Q: The target is a periplasmic heavy metal sensor from Acidobacteriaceae: MGRWWDNPEVAKDLNLGNDQKQKMDDIFQQSRLKLIDLHASLQKEEAILDPLISADAPDEGKILAQIDKVAQARAELEKANARMLLSVRQVLTPDQWTKLKAARAERMAAGGPGHGGPEGPE

The starting binder is a nanobody: QVQLQESGGGLVQAGGSLRLSCAASGFTISLYVMGWYRQAPGKEREFVAAIVDDDNTIYADSVKGRFTISRDNAKNTVYLQMNSLKPEDTAVYYCAALNILSFDGENYWGQGTQVTVSS

The predicted pose of the binder on its target:
Amino acid sequence: MGRWWDNPEVAKDLNLGNDQKQKMDDIFQQSRLKLIDLHASLQKEEAILDPLISADAPDEGKILAQIDKVAQARAELEKANARMLLSVRQVLTPDQWTKLKAARAERMAAGGPGHGGPEGPE
Amino acid sequence: QVQLQESGGGLVQAGGSLRLSCAASGFTISLYVMGWYRQAPGKEREFVAAIVDDDNTIYADSVKGRFTISRDNAKNTVYLQMNSLKPEDTAVYYCAALNILSFDGENYWGQGTQVTVSS
């Protein structure tokens, strides 16, 4: 869960108020549930497309229609992500938002990612 | 379906230049901090550069003045222009993406591209 406003050092650095933290908790909970549903919808549409493409005698009409459904599901997911970002930004003052961006860039500069990356050279 | 794909690595003589590219798919780079790390054999992966927007870039001291990070949101691609290359810049270079809003979210990594600087 990306509830960075619960981190005391981050909250202090941005000078977050308790009211702001509560608003962000509410936004996050609403957005999380919606994003789970939208991600699942995208996965379902992609799973439907796979056998249409792999068929011995592919049906162009069905394939193109399913591609449209995948594209629409992806667009809805991306819009929901963007809406969550915009809602959190509106809770923050412009100064706080600028500080958050800088803090995230500094996190990367501190050697941040930690896991999920490929193994380096030995 | 998230992917970061680096390209532009290779062998170059000291003093030369290379431009690395990192093409992203499955997400919009404008919602992430994009950056480059590098790892030489037997060494820990180290930070090279990061960009959040045109006004917000960070460089490791060892590359300041020589490397420039940039992005093209329309192409969903991040670049690293590397000038005045030195043998100590030899490493595998990795593109990475860090979600601005999620501290616990999954970070994305590319597979890496080799840069070799001969003396």

How does it sit on the target?

A: Every structure and outcome here comes from computation, with no experiment behind it. Numbering runs sequentially along each chain, without an antibody scheme.

The nanobody covers the target helix bearing K101, R104, A105 and M108. Binder V33, Y37, F47, A50 and L98 surround target M108, while binder D53 forms a salt bridge with target K101. The CDR3 backbone hydrogen-bonds to target R104 and W4, and the framework reaches the target's C-terminal tail.

Q: With that design as the baseline, is N56T+F103D+D104P a stronger or weaker binder?

A: Neither: it is predicted to be about on par, so the baseline stays. In CDR3, F103 lies against target W4, V10, L100 and R104. The aspartate trades that packing for a salt bridge with target R107 and a backbone hydrogen bond with G2. The proline makes little contact, and the CDR2 threonine rests on target K101. Gains and losses may cancel.

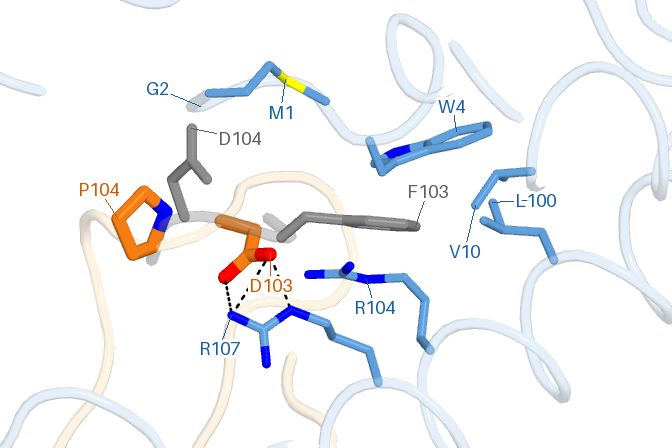
F103D+D104P near target W4, R104 and R107, with old side chains gray, new ones orange and target residues blue. Only one of the repeated predictions is pictured each time, with dashes for its possible hydrogen bonds; the text follows the consensus of the predictions, so the two can differ.

Q: Good or bad for binding: G35V+L101N+F103L?

A: Very bad, by prediction. No reliable binding arrangement emerges, so only the old contacts offer clues. G35 in CDR1 merely grazes target M108, but L101 in CDR3 lies against target L85 and V88. A polar asparagine probably suits that greasy patch poorly, and binder position 103 loses its ring too.

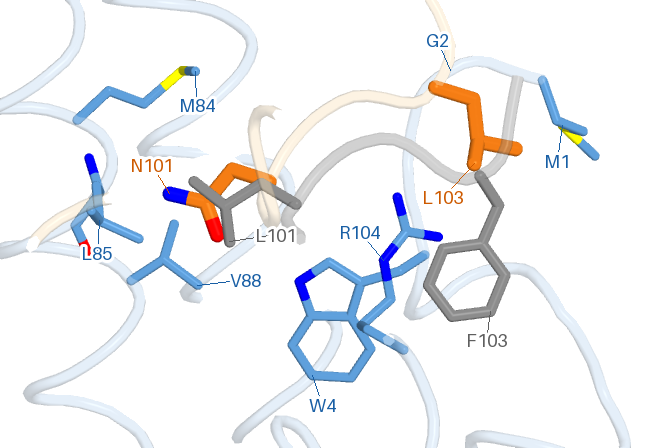
L101N+F103L with target W4, L85, V88 and R104.

Q: Would V52W+D104V count as affinity-maturing?

A: No, it sharply erodes predicted affinity. V52 in CDR2 fits against target K101 and A105, while binder D104 only brushes the target's N-terminus. The variant cannot be placed with confidence, but tryptophan may be too large to sit so close to the helix.

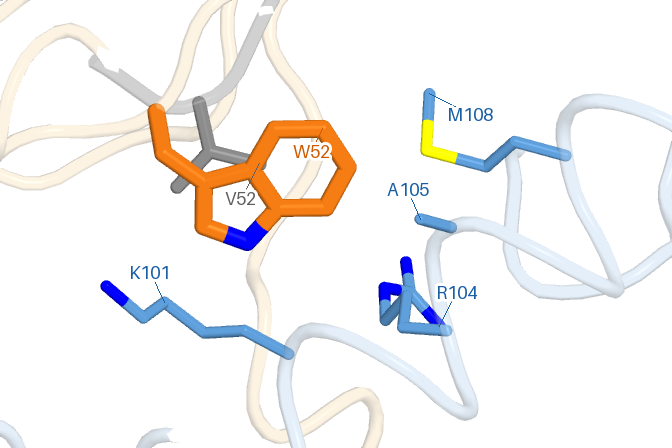
V52W with target K101, R104, A105 and M108.

Q: Tell me whether V52S+S102Y+N107R affects binding.

A: It seems to: modelled binding weakens, and the binder's placement is uncertain. Serine offers target K101 and A105 less nonpolar surface than valine. In CDR3, S102 bonds through its backbone to target R104, and N107 bonds to target P113. Larger residues could disturb both, and the new arginine might repel the target's own R107.

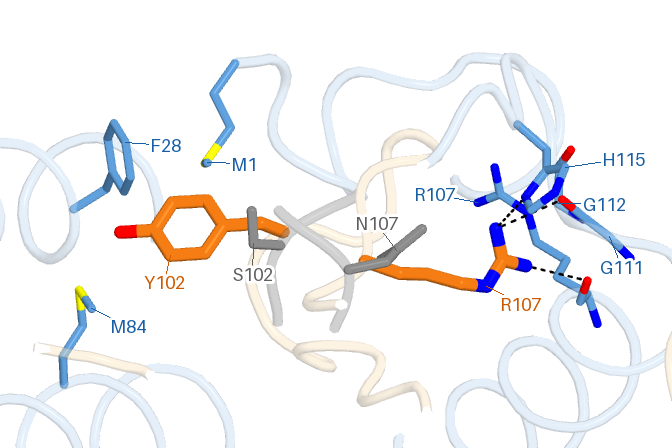
S102Y+N107R with target M1, F28, M84, R107 and G111.

Q: What is the verdict on L101W+N107R: tighter, looser or the same?

A: Looser, in the prediction, with no dependable structure to explain it. Tryptophan may overfill the leucine's place beside target L85 and V88. However, N107R also appears in the previous trial, so neither replacement can be blamed alone.

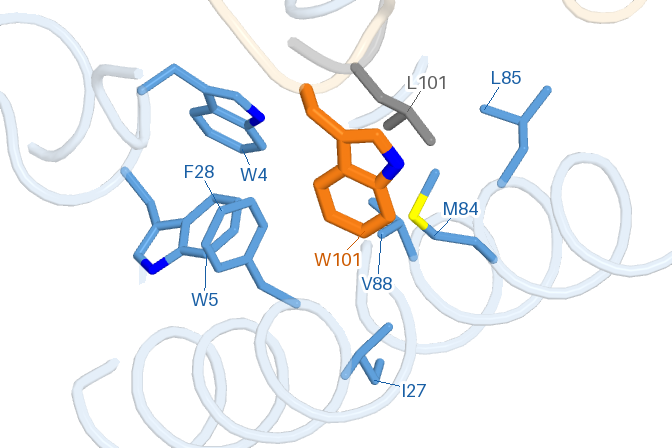
L101W with target W4, F28, M84, L85 and V88.

Q: How does G105N+N107F alter the interaction?

A: The predicted interaction is enhanced, and this becomes the baseline. G105 in CDR3 has no stable contact, whereas asparagine hydrogen-bonds to target R104 and leans on R107. The phenylalanine gives up a hydrogen bond to target P113 but covers R107, M108 and G111. An aromatic ring suits methionine and the aliphatic stem of arginine, so both replacements plausibly improve the hold on the helix.

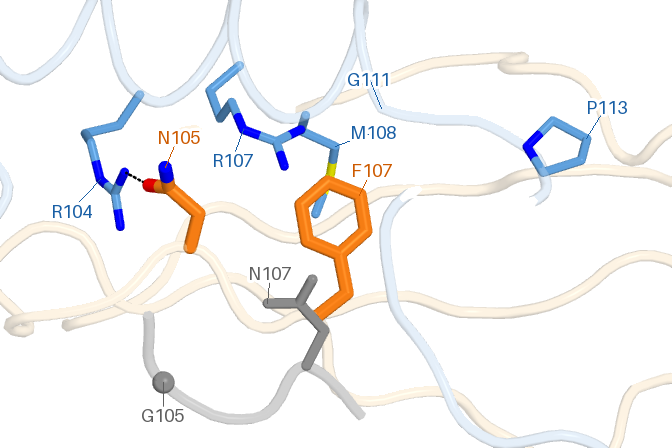
G105N+N107F with target R104, R107, M108, G111 and P113.

Q: Is V33W+L98F+N105Y stronger or weaker than this new baseline?

A: Much weaker, as computed, and no trustworthy placement is found. Binder V33 and L98 already fit against target R104 and M108, and binder N105 bonds to that same arginine. Three bulky rings probably crowd this face of the helix.

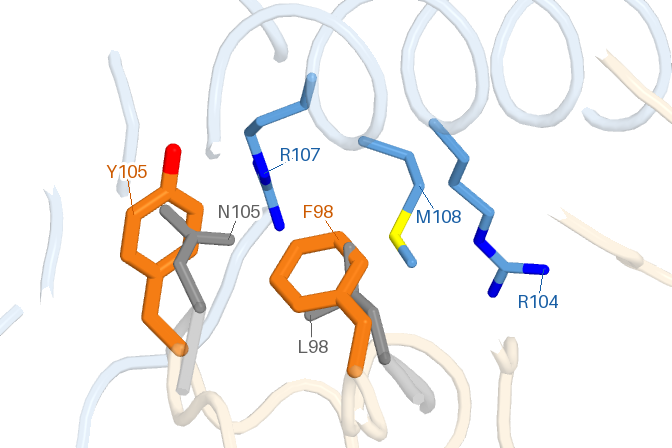
L98F+N105Y with target R104, R107 and M108.

Q: Is L98W+F107D good or bad for binding?

A: Bad, according to the prediction. The CDR3 tryptophan keeps target R107 and M108 but leaves R104 for G112 and P113. The aspartate loses the phenylalanine's packing and only skims target G114. Less coverage of the helix is a likely cause.

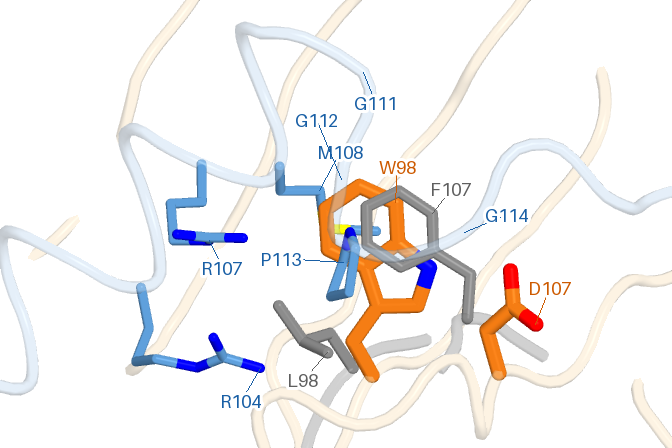
L98W+F107D with target R104, R107, M108, P113 and G114.

Q: Would I100W+D104E mature affinity?

A: No, expected affinity falls. Binder I100 nestles against target W97 and K101, whereas tryptophan meets L85, L100 and R104 on the target, and the binder shifts. The glutamate also lacks the backbone hydrogen bond that D104 makes to target R104 in this baseline. The large ring may push CDR3 out of its seat.

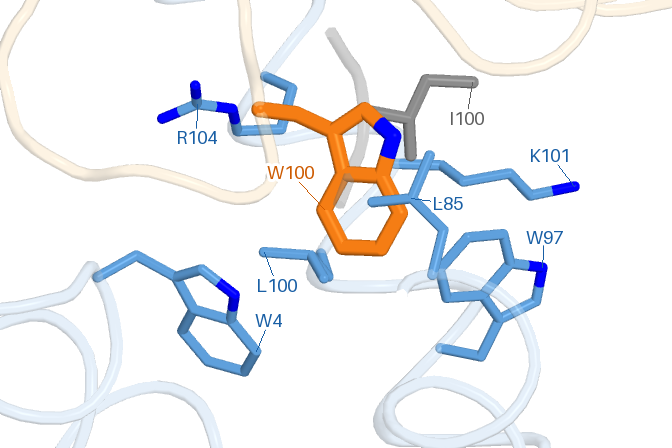
I100W with target L85, W97, L100, K101 and R104.

Q: Does A96M+F107L affect binding?

A: It seems to: predicted binding weakens. Methionine at the base of CDR3 gains packing on target M108, but leucine abandons the ring's contacts with target R107, M108 and G111. Binder N105 also stops leaning on target R107. The losses apparently outweigh the gain.

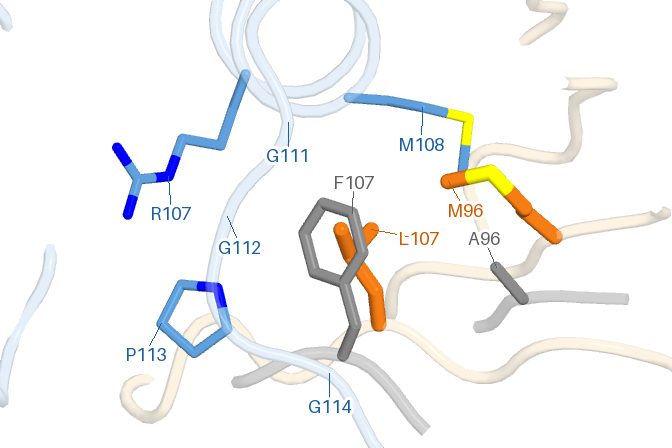
A96M+F107L with target R107, M108, G111 and G112.

Q: Tighter, looser or the same with N105D+F107L?

A: About the same, as modelled, so the baseline stays. The aspartate forms salt bridges with target R104 and R107, and this time the leucine reaches target M108, as does binder A96. Charge pairing may make up for the missing ring.

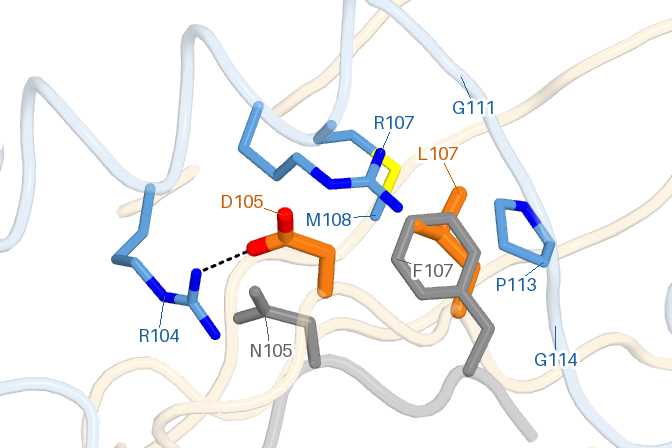
N105D+F107L with target R104, R107 and M108.

Q: State how L31F+D54E+S102G alters the interaction.

A: It is predicted to be enhanced, and all three replacements enter the baseline. L31 in CDR1 has by now no consistent contact, while phenylalanine reaches the nonpolar target L85. The CDR3 glycine gains a backbone hydrogen bond to target W4, perhaps because it lets the loop bend more freely. Binder position 54 has no steady contact with either side chain, so the other two are likelier contributors.

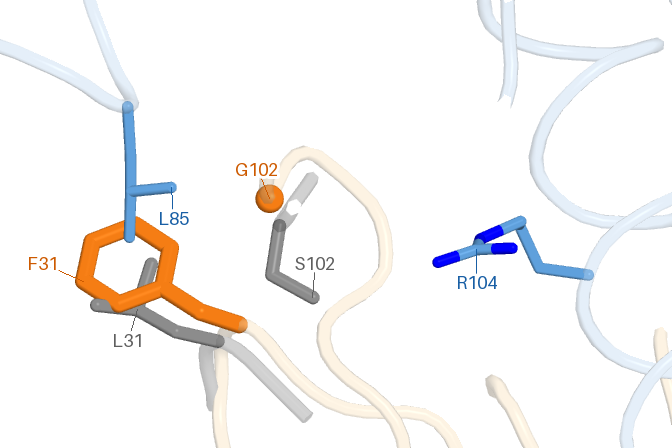
L31F+S102G with target L85 and R104.

Q: Is V52K+A96V+I100L stronger or weaker than that baseline?

A: Weaker, by prediction. The CDR2 lysine touches target K101 and A102 but loses A105, and it puts like charges close together. The leucine keeps target W97 but lacks the isoleucine's backbone bond to R104, and binder G102 loses its bond to target W4. Valine meets target M108 just as alanine does, so the harm may lie with the other two replacements.

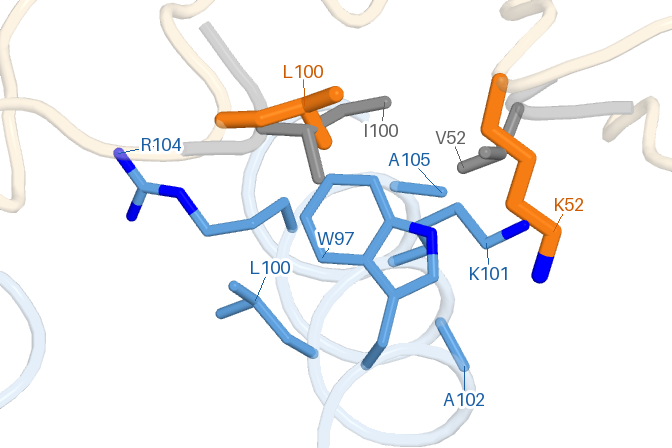
V52K+I100L with target W97, K101, A102, R104 and A105.

Q: Good or bad for binding: N99L+F103D+D104P?

A: Good, in the prediction, and it becomes the baseline. The leucine lies against target M1 and L85, giving up a backbone bond to R104, while binder G102 switches its bond from target W4 to R104. The proline settles on target R104 and R107 and bonds to the latter through its backbone. The aspartate makes almost no contact, although F103 in the preceding baseline touches target R3, W5, F28 and M84.

F103D+D104P also appears in the first trial, which comes out level. The difference may lie in N99L or in the replacements adopted since, which could help proline brace the loop against the helix.

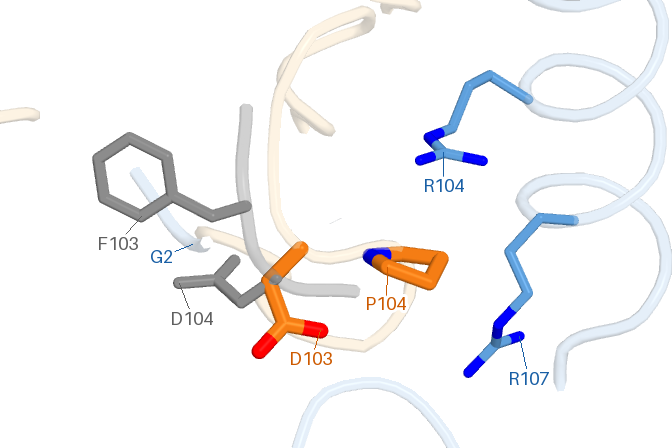
F103D+D104P with target G2, R104 and R107, the old binder laid onto the new pose.

Q: Would G26N+A50L+L98F be considered affinity-maturing?

A: No, computed affinity drops steeply. The CDR1 asparagine bonds to target R74, the CDR2 leucine spreads over target A105, M108 and A109, and the CDR3 phenylalanine adds target M108. Yet binder V33 and I58 both lose target A105, and binder Y37 loses its bond to target G111. The contacts alone do not explain so large a drop, though extra bulk may wedge the surfaces apart.

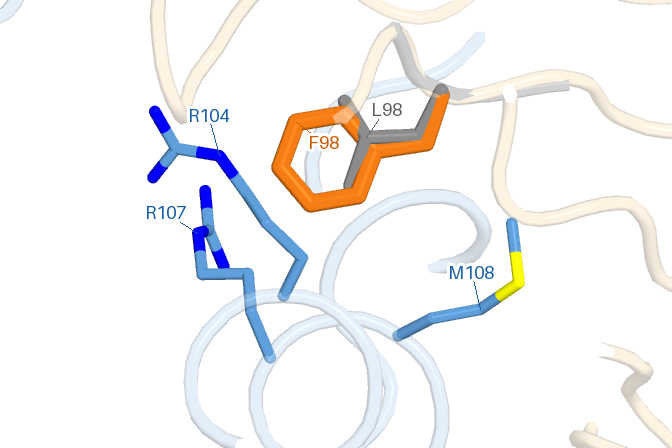
L98F with target R104, R107 and M108.

Q: Which design is best overall?

A: The one carrying G105N+N107F, L31F+D54E+S102G and N99L+F103D+D104P. It has a confidently modelled interface and is predicted to bind far better than the start.

Its sequence is: QVQLQESGGGLVQAGGSLRLSCAASGFTISFYVMGWYRQAPGKEREFVAAIVDEDNTIYADSVKGRFTISRDNAKNTVYLQMNSLKPEDTAVYYCAALLILGDPNEFYWGQGTQVTVSS

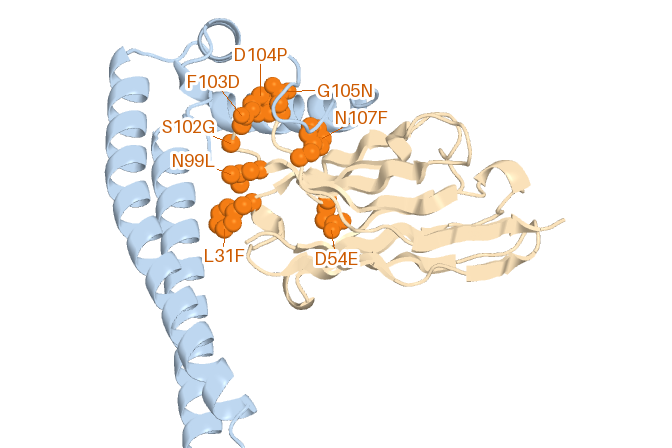
The whole final complex, target pale blue and binder pale orange, with side chains that differ from the start as orange spheres.

Q: What does this target want from a binder?

A: The predictions favor a close nonpolar fit around target A105 and M108, supplied by compact binder residues V33, A50, V52, I58 and A96 and the rings of F47 and F107. Binder D53 pairs with target K101, and binder Y37 bonds to the target backbone at the helix's end. Hydrophobic binder residues F31, L99, I100 and L101 cover the patch around target L85 and W97.

Target R104 and R107 are best met by packing from binder L98 and P104, CDR3 backbone hydrogen bonds, and a small polar side chain at binder position 105.

The predictions disfavor variants with added bulk at binder positions 33, 50, 52 or 98, tryptophan at 100 or 101, polar residues at 52 or 101, or a charge at 107. Since every trial combines replacements, these preferences for single positions remain inferences.